Redesigning a nanobody against the flagellar protein FliT

The target is FliT from Bacillaceae, a small, largely helical protein; FliT proteins are known as chaperones in flagellar assembly. The chain modelled here may be one domain of it.

Target sequence: MMKRIDALHQMHVITNQIARSLEGLKPSMDDNEQSDLDGINHIISRREETIKLLDEALKEEGNDWSPDEQHLLEQLSGLEETIQPKLSELYAAFSDQMRRLQQGKSAAGKYKAHSYTDGAFFDQRK

The site lies mostly on helices. Leu54, Leu58, Leu73 and Leu76 give it a greasy character, while Asp55, Glu74, Glu80 and Glu81 make it acidic. Beside them is a loop containing Asn63, Asp64 and Trp65. The binder is a nanobody, and both chains are numbered sequentially from their first residue.

Starting nanobody: QVQLVESGGGLVQAGGSLRLSCGASGTISRVLMQGWYRQASGKQRELVASIYSNGSQNYADSVKGRFTISRDNAKNTVYLQMNSLKPEDTAVYYCKALVLSVRYLADYWGQGTQVTVSS

In silico complex, binder last:
Amino acid sequence: MMKRIDALHQMHVITNQIARSLEGLKPSMDDNEQSDLDGINHIISRREETIKLLDEALKEEGNDWSPDEQHLLEQLSGLEETIQPKLSELYAAFSDQMRRLQQGKSAAGKYKAHSYTDGAFFDQRK
Amino acid sequence: QVQLVESGGGLVQAGGSLRLSCGASGTISRVLMQGWYRQASGKQRELVASIYSNGSQNYADSVKGRFTISRDNAKNTVYLQMNSLKPEDTAVYYCKALVLSVRYLADYWGQGTQVTVSS
Repeated sequence: MMKRIDALHQMHVITNQIARSLEGLKPSMDDNEQSDLDGINHIISRREETIKLLDEALKEEGNDWSPDEQHLLEQLSGLEETIQPKLSELYAAFSDQMRRLQQGKSAAGKYKAHSYTDGAFFDQRK
Repeated sequence: QVQLVESGGGLVQAGGSLRLSCGASGTISRVLMQGWYRQASGKQRELVASIYSNGSQNYADSVKGRFTISRDNAKNTVYLQMNSLKPEDTAVYYCKALVLSVRYLADYWGQGTQVTVSS
């Protein structure tokens, strides 16, 4: 069982990796290599797994945040603010790509992208 | 899909007090921390106060001793009590929530409320 502090550290590492990978993308999604897009999807999936571990740690340890954990939460909040616009852009492009593939490959199978319709990726910032 | 709505801003004389409220609605899983930020005209947005889910609080040096952040869990509402207001406190005040959902960690922001402190 991963401890709360370790899950927060892993969240910080993975979120930084997402931020760096997003900085490496070309503005038009069609101009990026599929292997680069697959790599970012892999890191996003790792973060989703870490979020589950954090949720389990909160169930076990509760929410009595230490000063170090509070600092990590502030850092995560700042990172999330910086990456959310680009993640929303990326998800929109993946959803559109998945729709086109389903229209052209209905007999051959499906390519799946992650859904962000329930998350903050479509949240507008002021 | 959390919505934050600020209220309680307005015009107040220097030395006066205001209480800002930030109500949260929508599907709320787990709020890890909430905060108040402010942005004066022509300046960068700055943190004013934070409150964590365990009740721990943090304050910017410029407001310590004058402002108090608090939370009413039953109403899903965060407050900022602002006392001994100065013209330098004039700004748009925004609330923020860091929310852990089943698969996402996300920031939510309110639309802001204007606070104007006259001399």

In the starting model, CDR2 covers the loop and the helix around Glu74, CDR3 lies along the helices, and CDR1 sits between Asp55 and Leu73. Every structure described here, and every gain, loss or tie, is a computed estimate and not a laboratory measurement. Each mutant is compared with the template, the best design so far, and replaces it only if it is predicted to do better.

1. The first mutation is Arg30Met, in CDR1. The binder's Arg30 forms a salt bridge with the target's Asp55 and lies against Leu58. The mutant is less likely to bind, by the model. Met30 only grazes Leu58, and Leu100 of the binder also loses its contact with Ile51. Methionine has no charge to offer Asp55, which probably accounts for much of the loss.

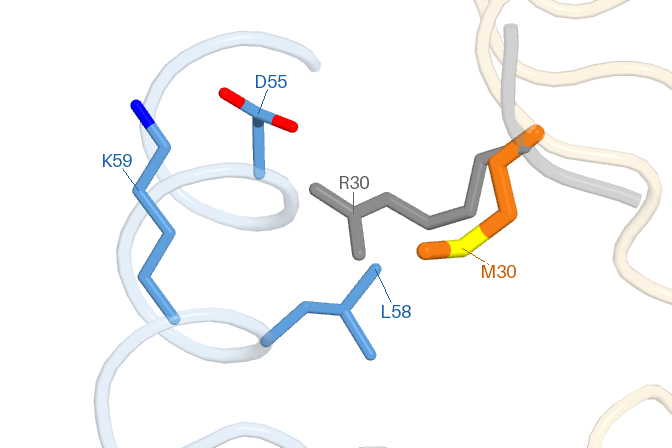
Arg30Met beside target residues Asp55, Leu58 and Lys59, with the old side chain in gray, the new one in orange and the target's residues in blue. Dashes in these pictures mark polar contacts in a single prediction; some don't hold up in repeat predictions, and the text doesn't count them.

2. The next mutant combines Arg30Ala with Ala106Pro. Arg30 has the contacts just described, and Ala106, in CDR3, rests on the target's Ala120. Predicted affinity falls sharply, and the model cannot place the mutant reliably. Alanine can neither pair with Asp55 nor reach as far as arginine, but proline also restricts the CDR3 backbone, and the two effects cannot be separated.

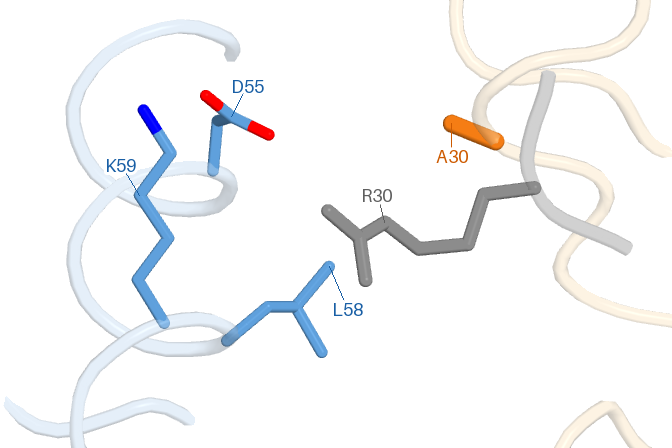
Arg30Ala, with target residues Asp55, Leu58 and Lys59.

3. Three mutations come together here: Ser53Asp in CDR2, and Leu100Pro + Ser101Ile in CDR3. Ser53 hydrogen-bonds to Asn63 and Trp65, Leu100 packs against Ile51, Leu54 and Asp55, and Ser101 makes only slight contact with Ile51. The mutant is far less likely to bind, by the model, and no trustworthy interface emerges. Proline's rigidity and the loss of leucine's greasy side chain are plausible causes, but the trial does not isolate any one mutation.

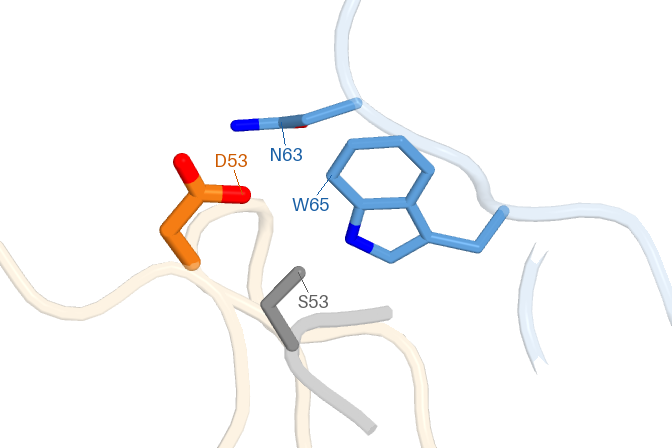
Ser53Asp, with target residues Asn63 and Trp65.

4. Asn58Lys changes a CDR2 residue that has no steady contact with the target. Predicted affinity rises, and Lys58 joins the template. The new side chain forms a salt bridge with Glu74, and elsewhere Tyr104 gains a contact with Ala120. A positive charge facing an acidic residue is the likely reason for the gain.

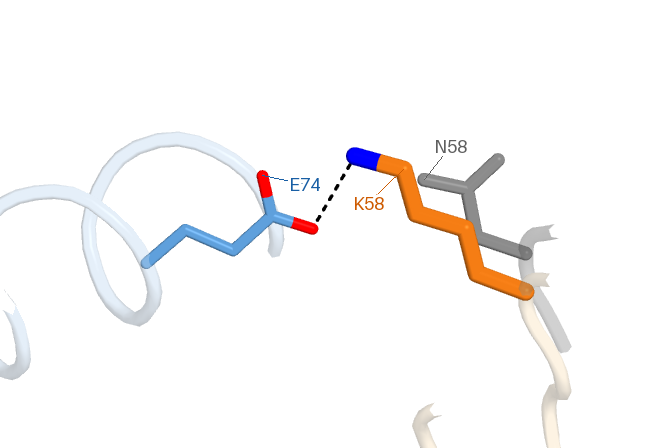
Asn58Lys, with target residue Glu74.

5. This mutant carries Tyr52Phe + Ser53Asp in CDR2 and Leu105Phe in CDR3. Tyr52 packs on Gln70, Leu73 and Glu74 and hydrogen-bonds to Glu74. Ser53 bonds to Asn63 and Trp65, and Leu105 packs on Met11 and Leu76. The mutant is more likely to bind, by the model, so all three mutations enter the template. Phe52 gives up the hydrogen bond but adds Trp65 to its packing, Asp53 keeps both hydrogen-bonding partners, and Phe105 extends to Ile51 and Leu54. The salt bridge between Arg30 and Asp55 disappears. Wider aromatic packing probably helps, though the three contributions remain entangled.

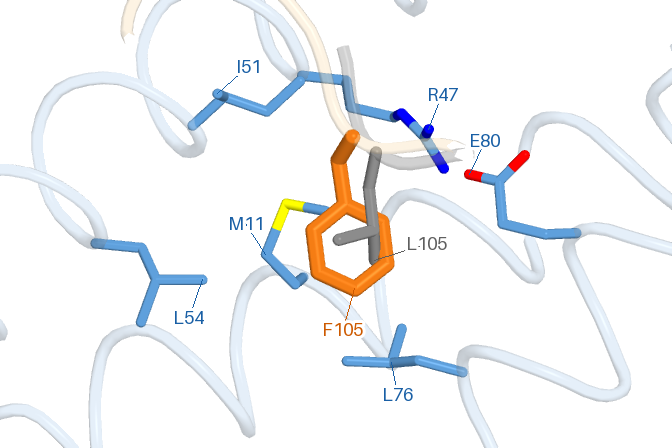
Leu105Phe, with target residues Met11, Arg47, Ile51, Leu54, Leu76 and Glu80.

6. Phe52Ser + Lys58Arg + Asp107Asn are tested together. Phe52 packs on Trp65, Gln70, Leu73 and Glu74, Lys58 pairs with Glu74, and Asp107, in CDR3, hydrogen-bonds to Ser77 and lies against Glu80. Predicted affinity is essentially unchanged, so the template stays. Ser52 has only faint contact with Trp65 and Gln70, Arg58 keeps the salt bridge, and Asn107 bonds to Ser77 and Glu81. Arginine preserves lysine's charge, which fits the surviving bridge; gains elsewhere may offset the lost packing at position 52.

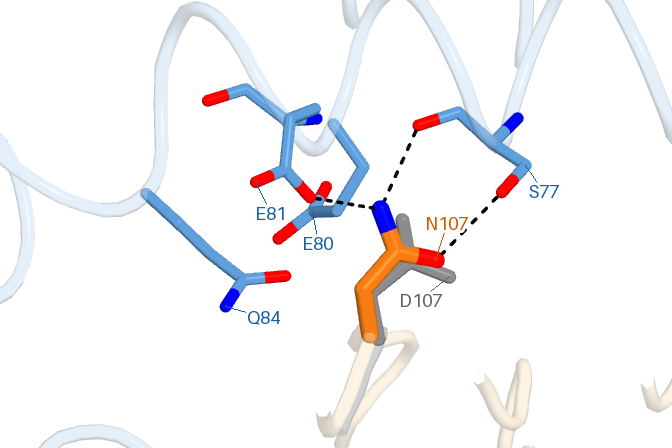
Asp107Asn, with target residues Ser77, Glu80, Glu81 and Gln84.

7. Here Phe52Asn + Asp53Ser alter CDR2 and Lys96Tyr alters CDR3. Phe52 has the broad packing described above, Asp53 hydrogen-bonds to Asn63 and Trp65, and Lys96 hydrogen-bonds to Ser77. Predicted affinity is much lower, with no dependable placement of the binder. The mutant gives up an aromatic ring and two charges at once, and which loss matters most is unresolved.

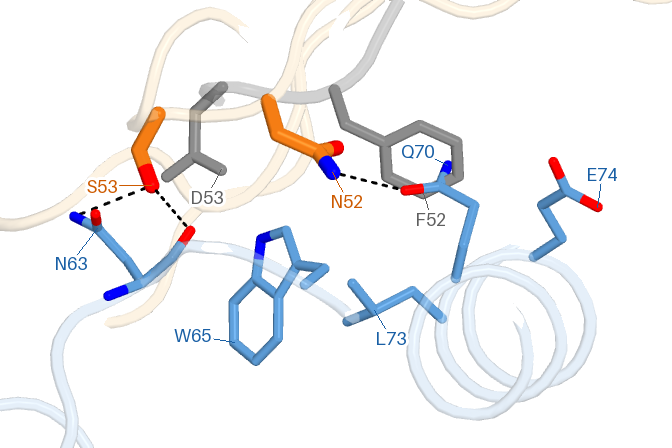
Phe52Asn and Asp53Ser, with target residues Asn63, Trp65, Gln70, Leu73 and Glu74.

8. Leu98Val + Phe105His + Tyr108Asp all fall in CDR3. Leu98 packs on Ser77, Phe105 fills the area formed by Met11, Ile51, Leu54 and Leu76, and Tyr108 has no steady contact. By the model, this mutant is less likely to bind. The binder shifts on the target: Val98 still meets Ser77, but His105 merely brushes Gln84 and Ser88, and Asp108 makes faint contact with Gln84. Histidine is more polar than phenylalanine and so probably suits the greasy area less well, although the other mutations may contribute.

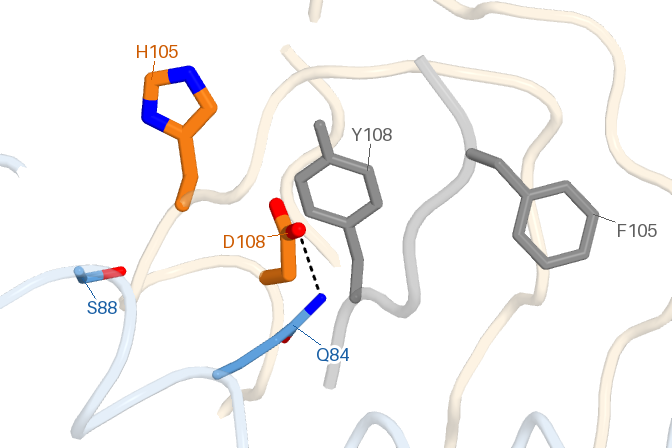
Phe105His and Tyr108Asp, with the old binder laid onto the new pose and target residues Gln84 and Ser88 drawn.

9. Asp53Gly is paired with Tyr108Asn. Asp53 holds Asn63 and Trp65 through hydrogen bonds, whereas Tyr108 has no steady partner. Predicted affinity drops by a large margin. Gly53 keeps only a backbone hydrogen bond to Asn63, and Asn108 touches nothing steadily. Arg30 recovers its salt bridge with Asp55, but that does not rescue the mutant. Loss of the aspartate side chain is the likelier cause, though the pair was not separated.

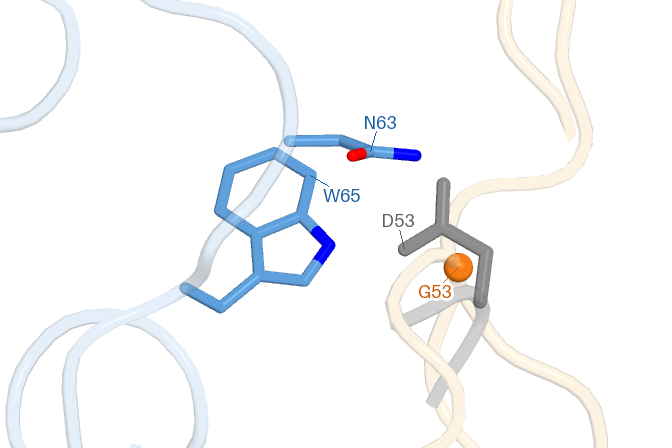
Asp53Gly, with target residues Asn63 and Trp65.

10. Leu32Gly, in CDR1, joins Phe52Trp, in CDR2. Leu32 lightly touches Leu58, Trp65 and Leu73, next to the surface that Phe52 covers. The mutant is far less likely to bind, by the model, which finds no convincing arrangement. Tryptophan is aromatic but bulkier than phenylalanine, and glycine removes a greasy side chain; either could be responsible.

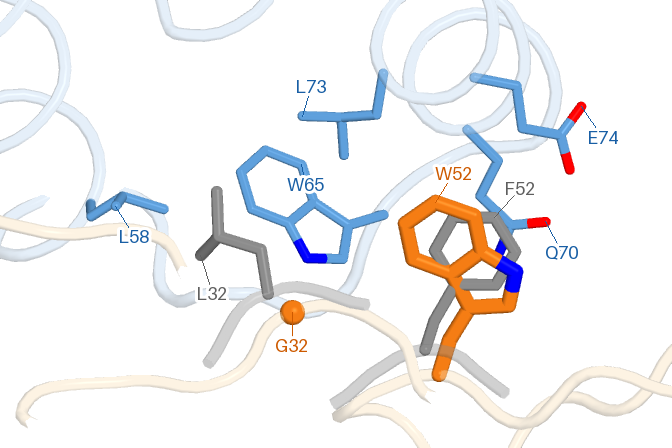
Phe52Trp and Leu32Gly, with target residues Leu58, Trp65, Gln70, Leu73 and Glu74.

11. Asp53His is a single mutation at the residue that hydrogen-bonds to Asn63 and Trp65. Predicted affinity falls steeply, and the interface can no longer be modelled with confidence. Histidine lacks aspartate's negative charge and is larger, so it is probably a poor substitute in this tight contact with the loop.

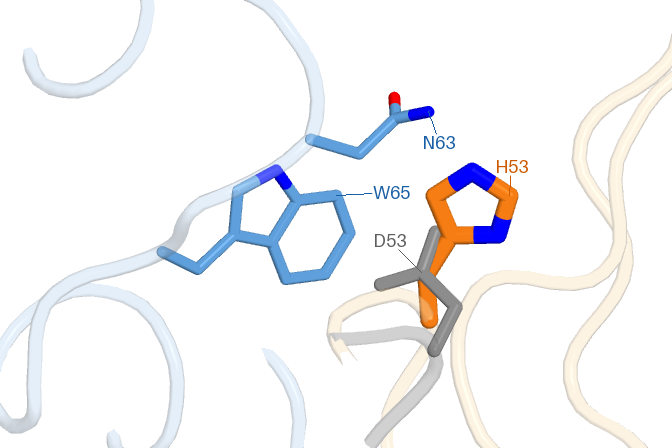
Asp53His, with target residues Asn63 and Trp65.

12. Phe52Asn now appears alone, replacing the ring that packs on Trp65, Gln70, Leu73 and Glu74. The result is a much lower predicted affinity, again without a reliable pose. Asparagine is small and polar, and probably cannot replace the ring's greasy contact. This mutation is therefore enough by itself to produce a large predicted loss.

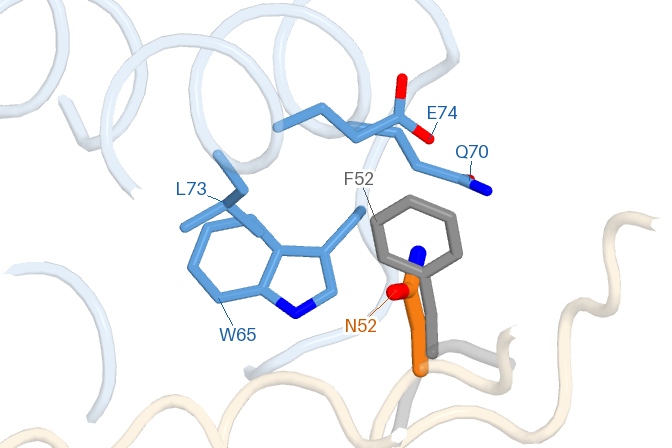
Phe52Asn, with target residues Trp65, Gln70, Leu73 and Glu74.

13. Asn54Tyr changes the CDR2 residue whose side chain hydrogen-bonds to the backbone of Asn63 and which packs on Asn63 and Trp65. By the model, the mutant is far less likely to bind. Tyr54 packs on Asn63 and Asp64 but loses the hydrogen bond, and neighboring Asp53 loses its bond to Trp65. The larger side chain probably disturbs a close fit against the loop.

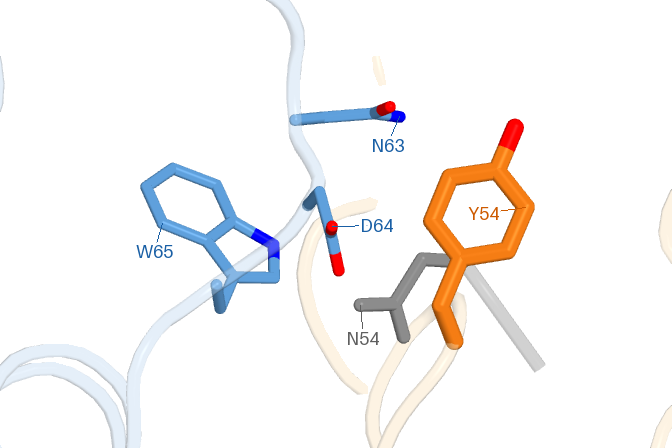
Asn54Tyr, with target residues Asn63, Asp64 and Trp65.

14. Met33Asp places an acid in CDR1, where Met33 packs on Glu74. Predicted affinity declines greatly. Asp33 has no steady contact, and Arg30's regained salt bridge with Asp55 does not compensate. Repulsion between Asp33 and the nearby Glu74 is a likely reason.

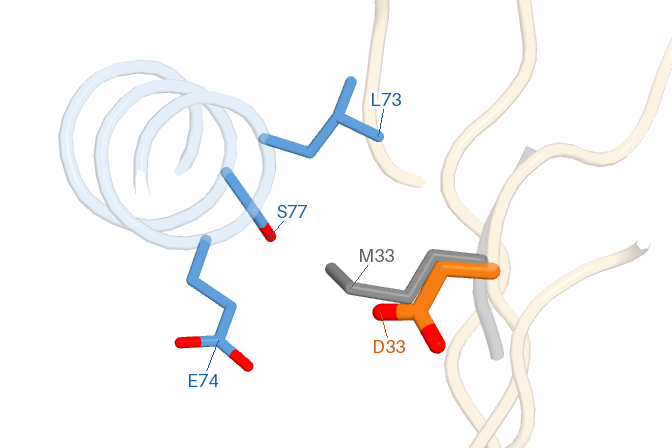
Met33Asp, with target residues Leu73, Glu74 and Ser77.

15. Met33Ile + Asp107Val change CDR1 and CDR3 together. Met33 packs on Glu74; Asp107 hydrogen-bonds to Ser77 and sits against Glu80. Predicted affinity is higher, and both mutations pass into the template. Ile33 reaches Leu73 as well as Glu74, while Val107 packs on Ser77, Glu80 and Glu81 and keeps its backbone hydrogen bond to Gln84. Lys96 also gains a salt bridge with Glu81. Removing a negative charge beside two glutamates probably helps, but the share owed to Ile33 is unknown.

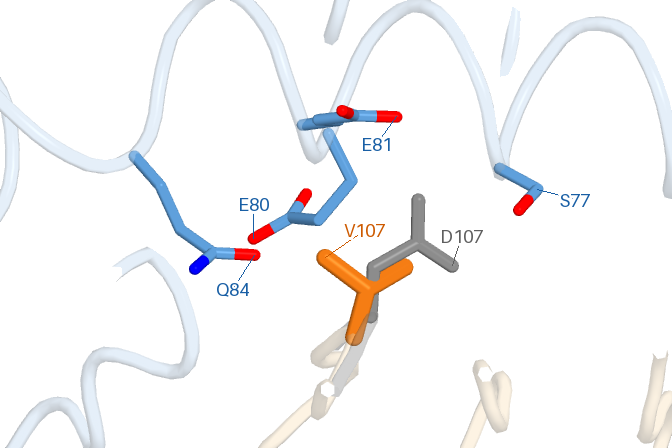
Asp107Val, with target residues Ser77, Glu80, Glu81 and Gln84.

16. Phe52Thr again replaces the CDR2 ring that spans Trp65, Gln70, Leu73 and Glu74. The mutant is less likely to bind, by the model. Thr52 still packs on Trp65 and Gln70 but no longer on Leu73 or Glu74. Its smaller size probably explains the narrower coverage.

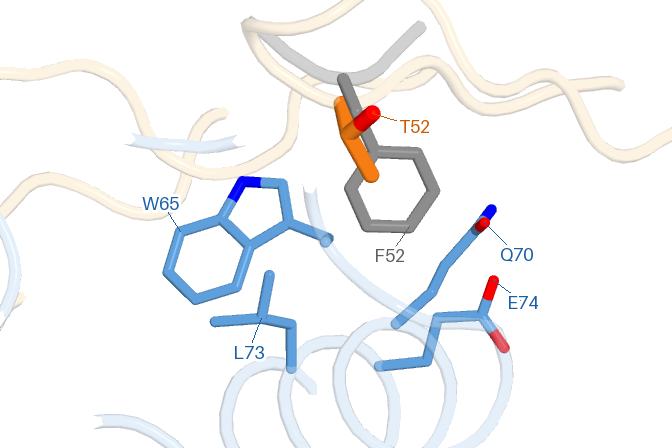
Phe52Thr, with target residues Trp65, Gln70, Leu73 and Glu74.

17. Arg30His is combined with Val102Pro + Tyr104Asp in CDR3. In this template Arg30 packs on Leu58 without the salt bridge to Asp55, and Val102 and Tyr104 make only slight contacts. Predicted affinity stays level, so nothing is carried forward. The binder shifts: His30 still packs on Leu58, Pro102 meets Asp55, and Asp104 barely reaches Ile51. Some CDR2 contacts are lost, including Phe52 on Trp65, while Ser29 gains a hydrogen bond to Asp55. Gains and losses may cancel, but the contacts do not settle it.

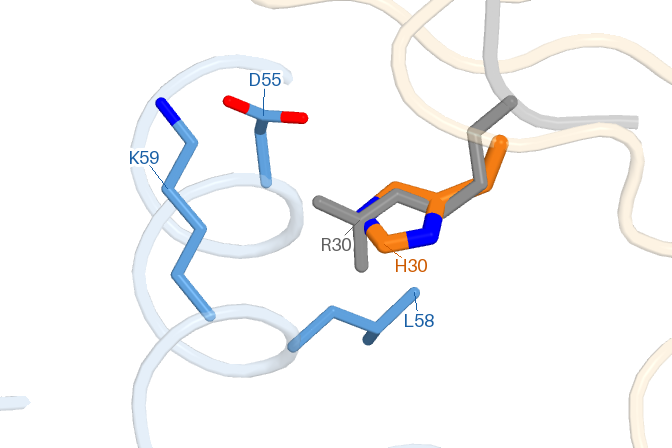
Arg30His, with target residues Asp55, Leu58 and Lys59.

18. Leu98Trp enlarges a CDR3 residue that packs on Ser77. Predicted affinity is lower, even though Trp98 touches more of the target: Leu73, Leu76, Ser77 and Glu80. Meanwhile Phe105 loses Leu76 and Val107 loses Ser77. The bulky ring probably gains its contacts at its neighbors' expense.

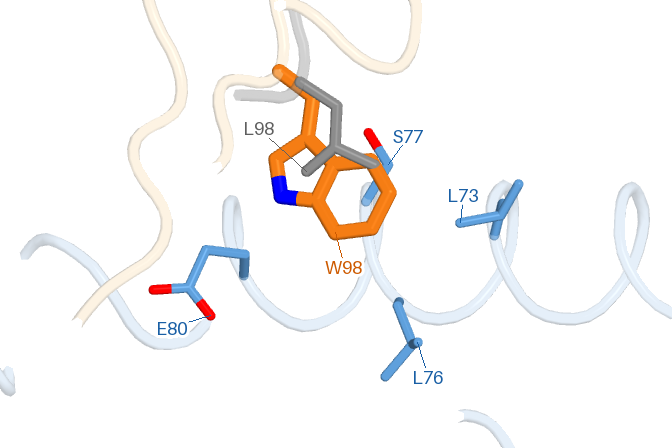
Leu98Trp, with target residues Leu73, Leu76, Ser77 and Glu80.

The overall best is the mutant from paragraph 15, whose predicted affinity is far higher than that of the starting nanobody. It carries Met33Ile, Tyr52Phe, Ser53Asp, Asn58Lys, Leu105Phe and Asp107Val.

Final nanobody: QVQLVESGGGLVQAGGSLRLSCGASGTISRVLIQGWYRQASGKQRELVASIFDNGSQKYADSVKGRFTISRDNAKNTVYLQMNSLKPEDTAVYYCKALVLSVRYFAVYWGQGTQVTVSS

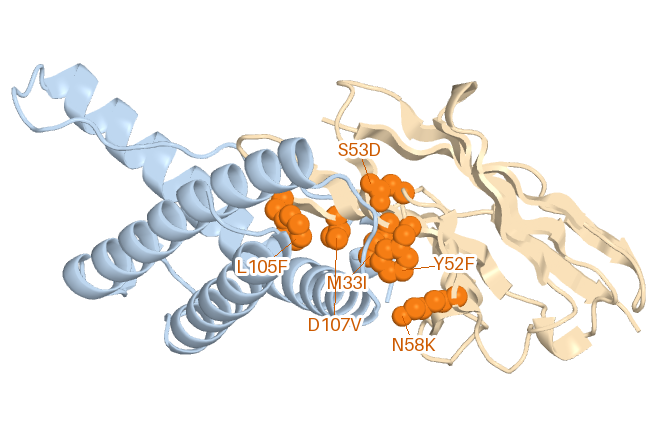
The whole final complex, with the target in pale blue, the binder in pale orange and the side chains that differ from the start as orange spheres.

What this target wants from a binder, as far as the predictions go, is a blend of greasy packing, well-placed charge and a close fit to the loop. At position 52 they favor phenylalanine across Trp65, Gln70, Leu73 and Glu74; asparagine and threonine each do worse alone, while serine breaks even only alongside other mutations. Position 53 favors aspartate facing Asn63 and Trp65, with histidine a clear loss, and position 54 favors the compact asparagine over tyrosine.

Position 58 favors a positive charge opposite Glu74. Lysine is supported on its own, and arginine appears tolerated in a combination. At position 33, a greasy side chain suits Leu73 and Glu74, whereas an acid is strongly disfavored. Position 105 seems to want phenylalanine over Met11, Ile51 and Leu76, and position 107 an uncharged, greasy residue near Glu80 and Glu81, though both gains came in combinations. Leucine at 98 looks better than tryptophan. Arg30 matters in the starting design, but its salt bridge is absent from the best one, so its value depends on context.

The things to avoid are added acids near the target's glutamates, small polar replacements for the ring at 52, and bulk that crowds the loop or displaces neighboring CDR3 side chains. Proline in CDR3 calls for caution: two combinations containing it fare very badly and one breaks even, and none tests it alone.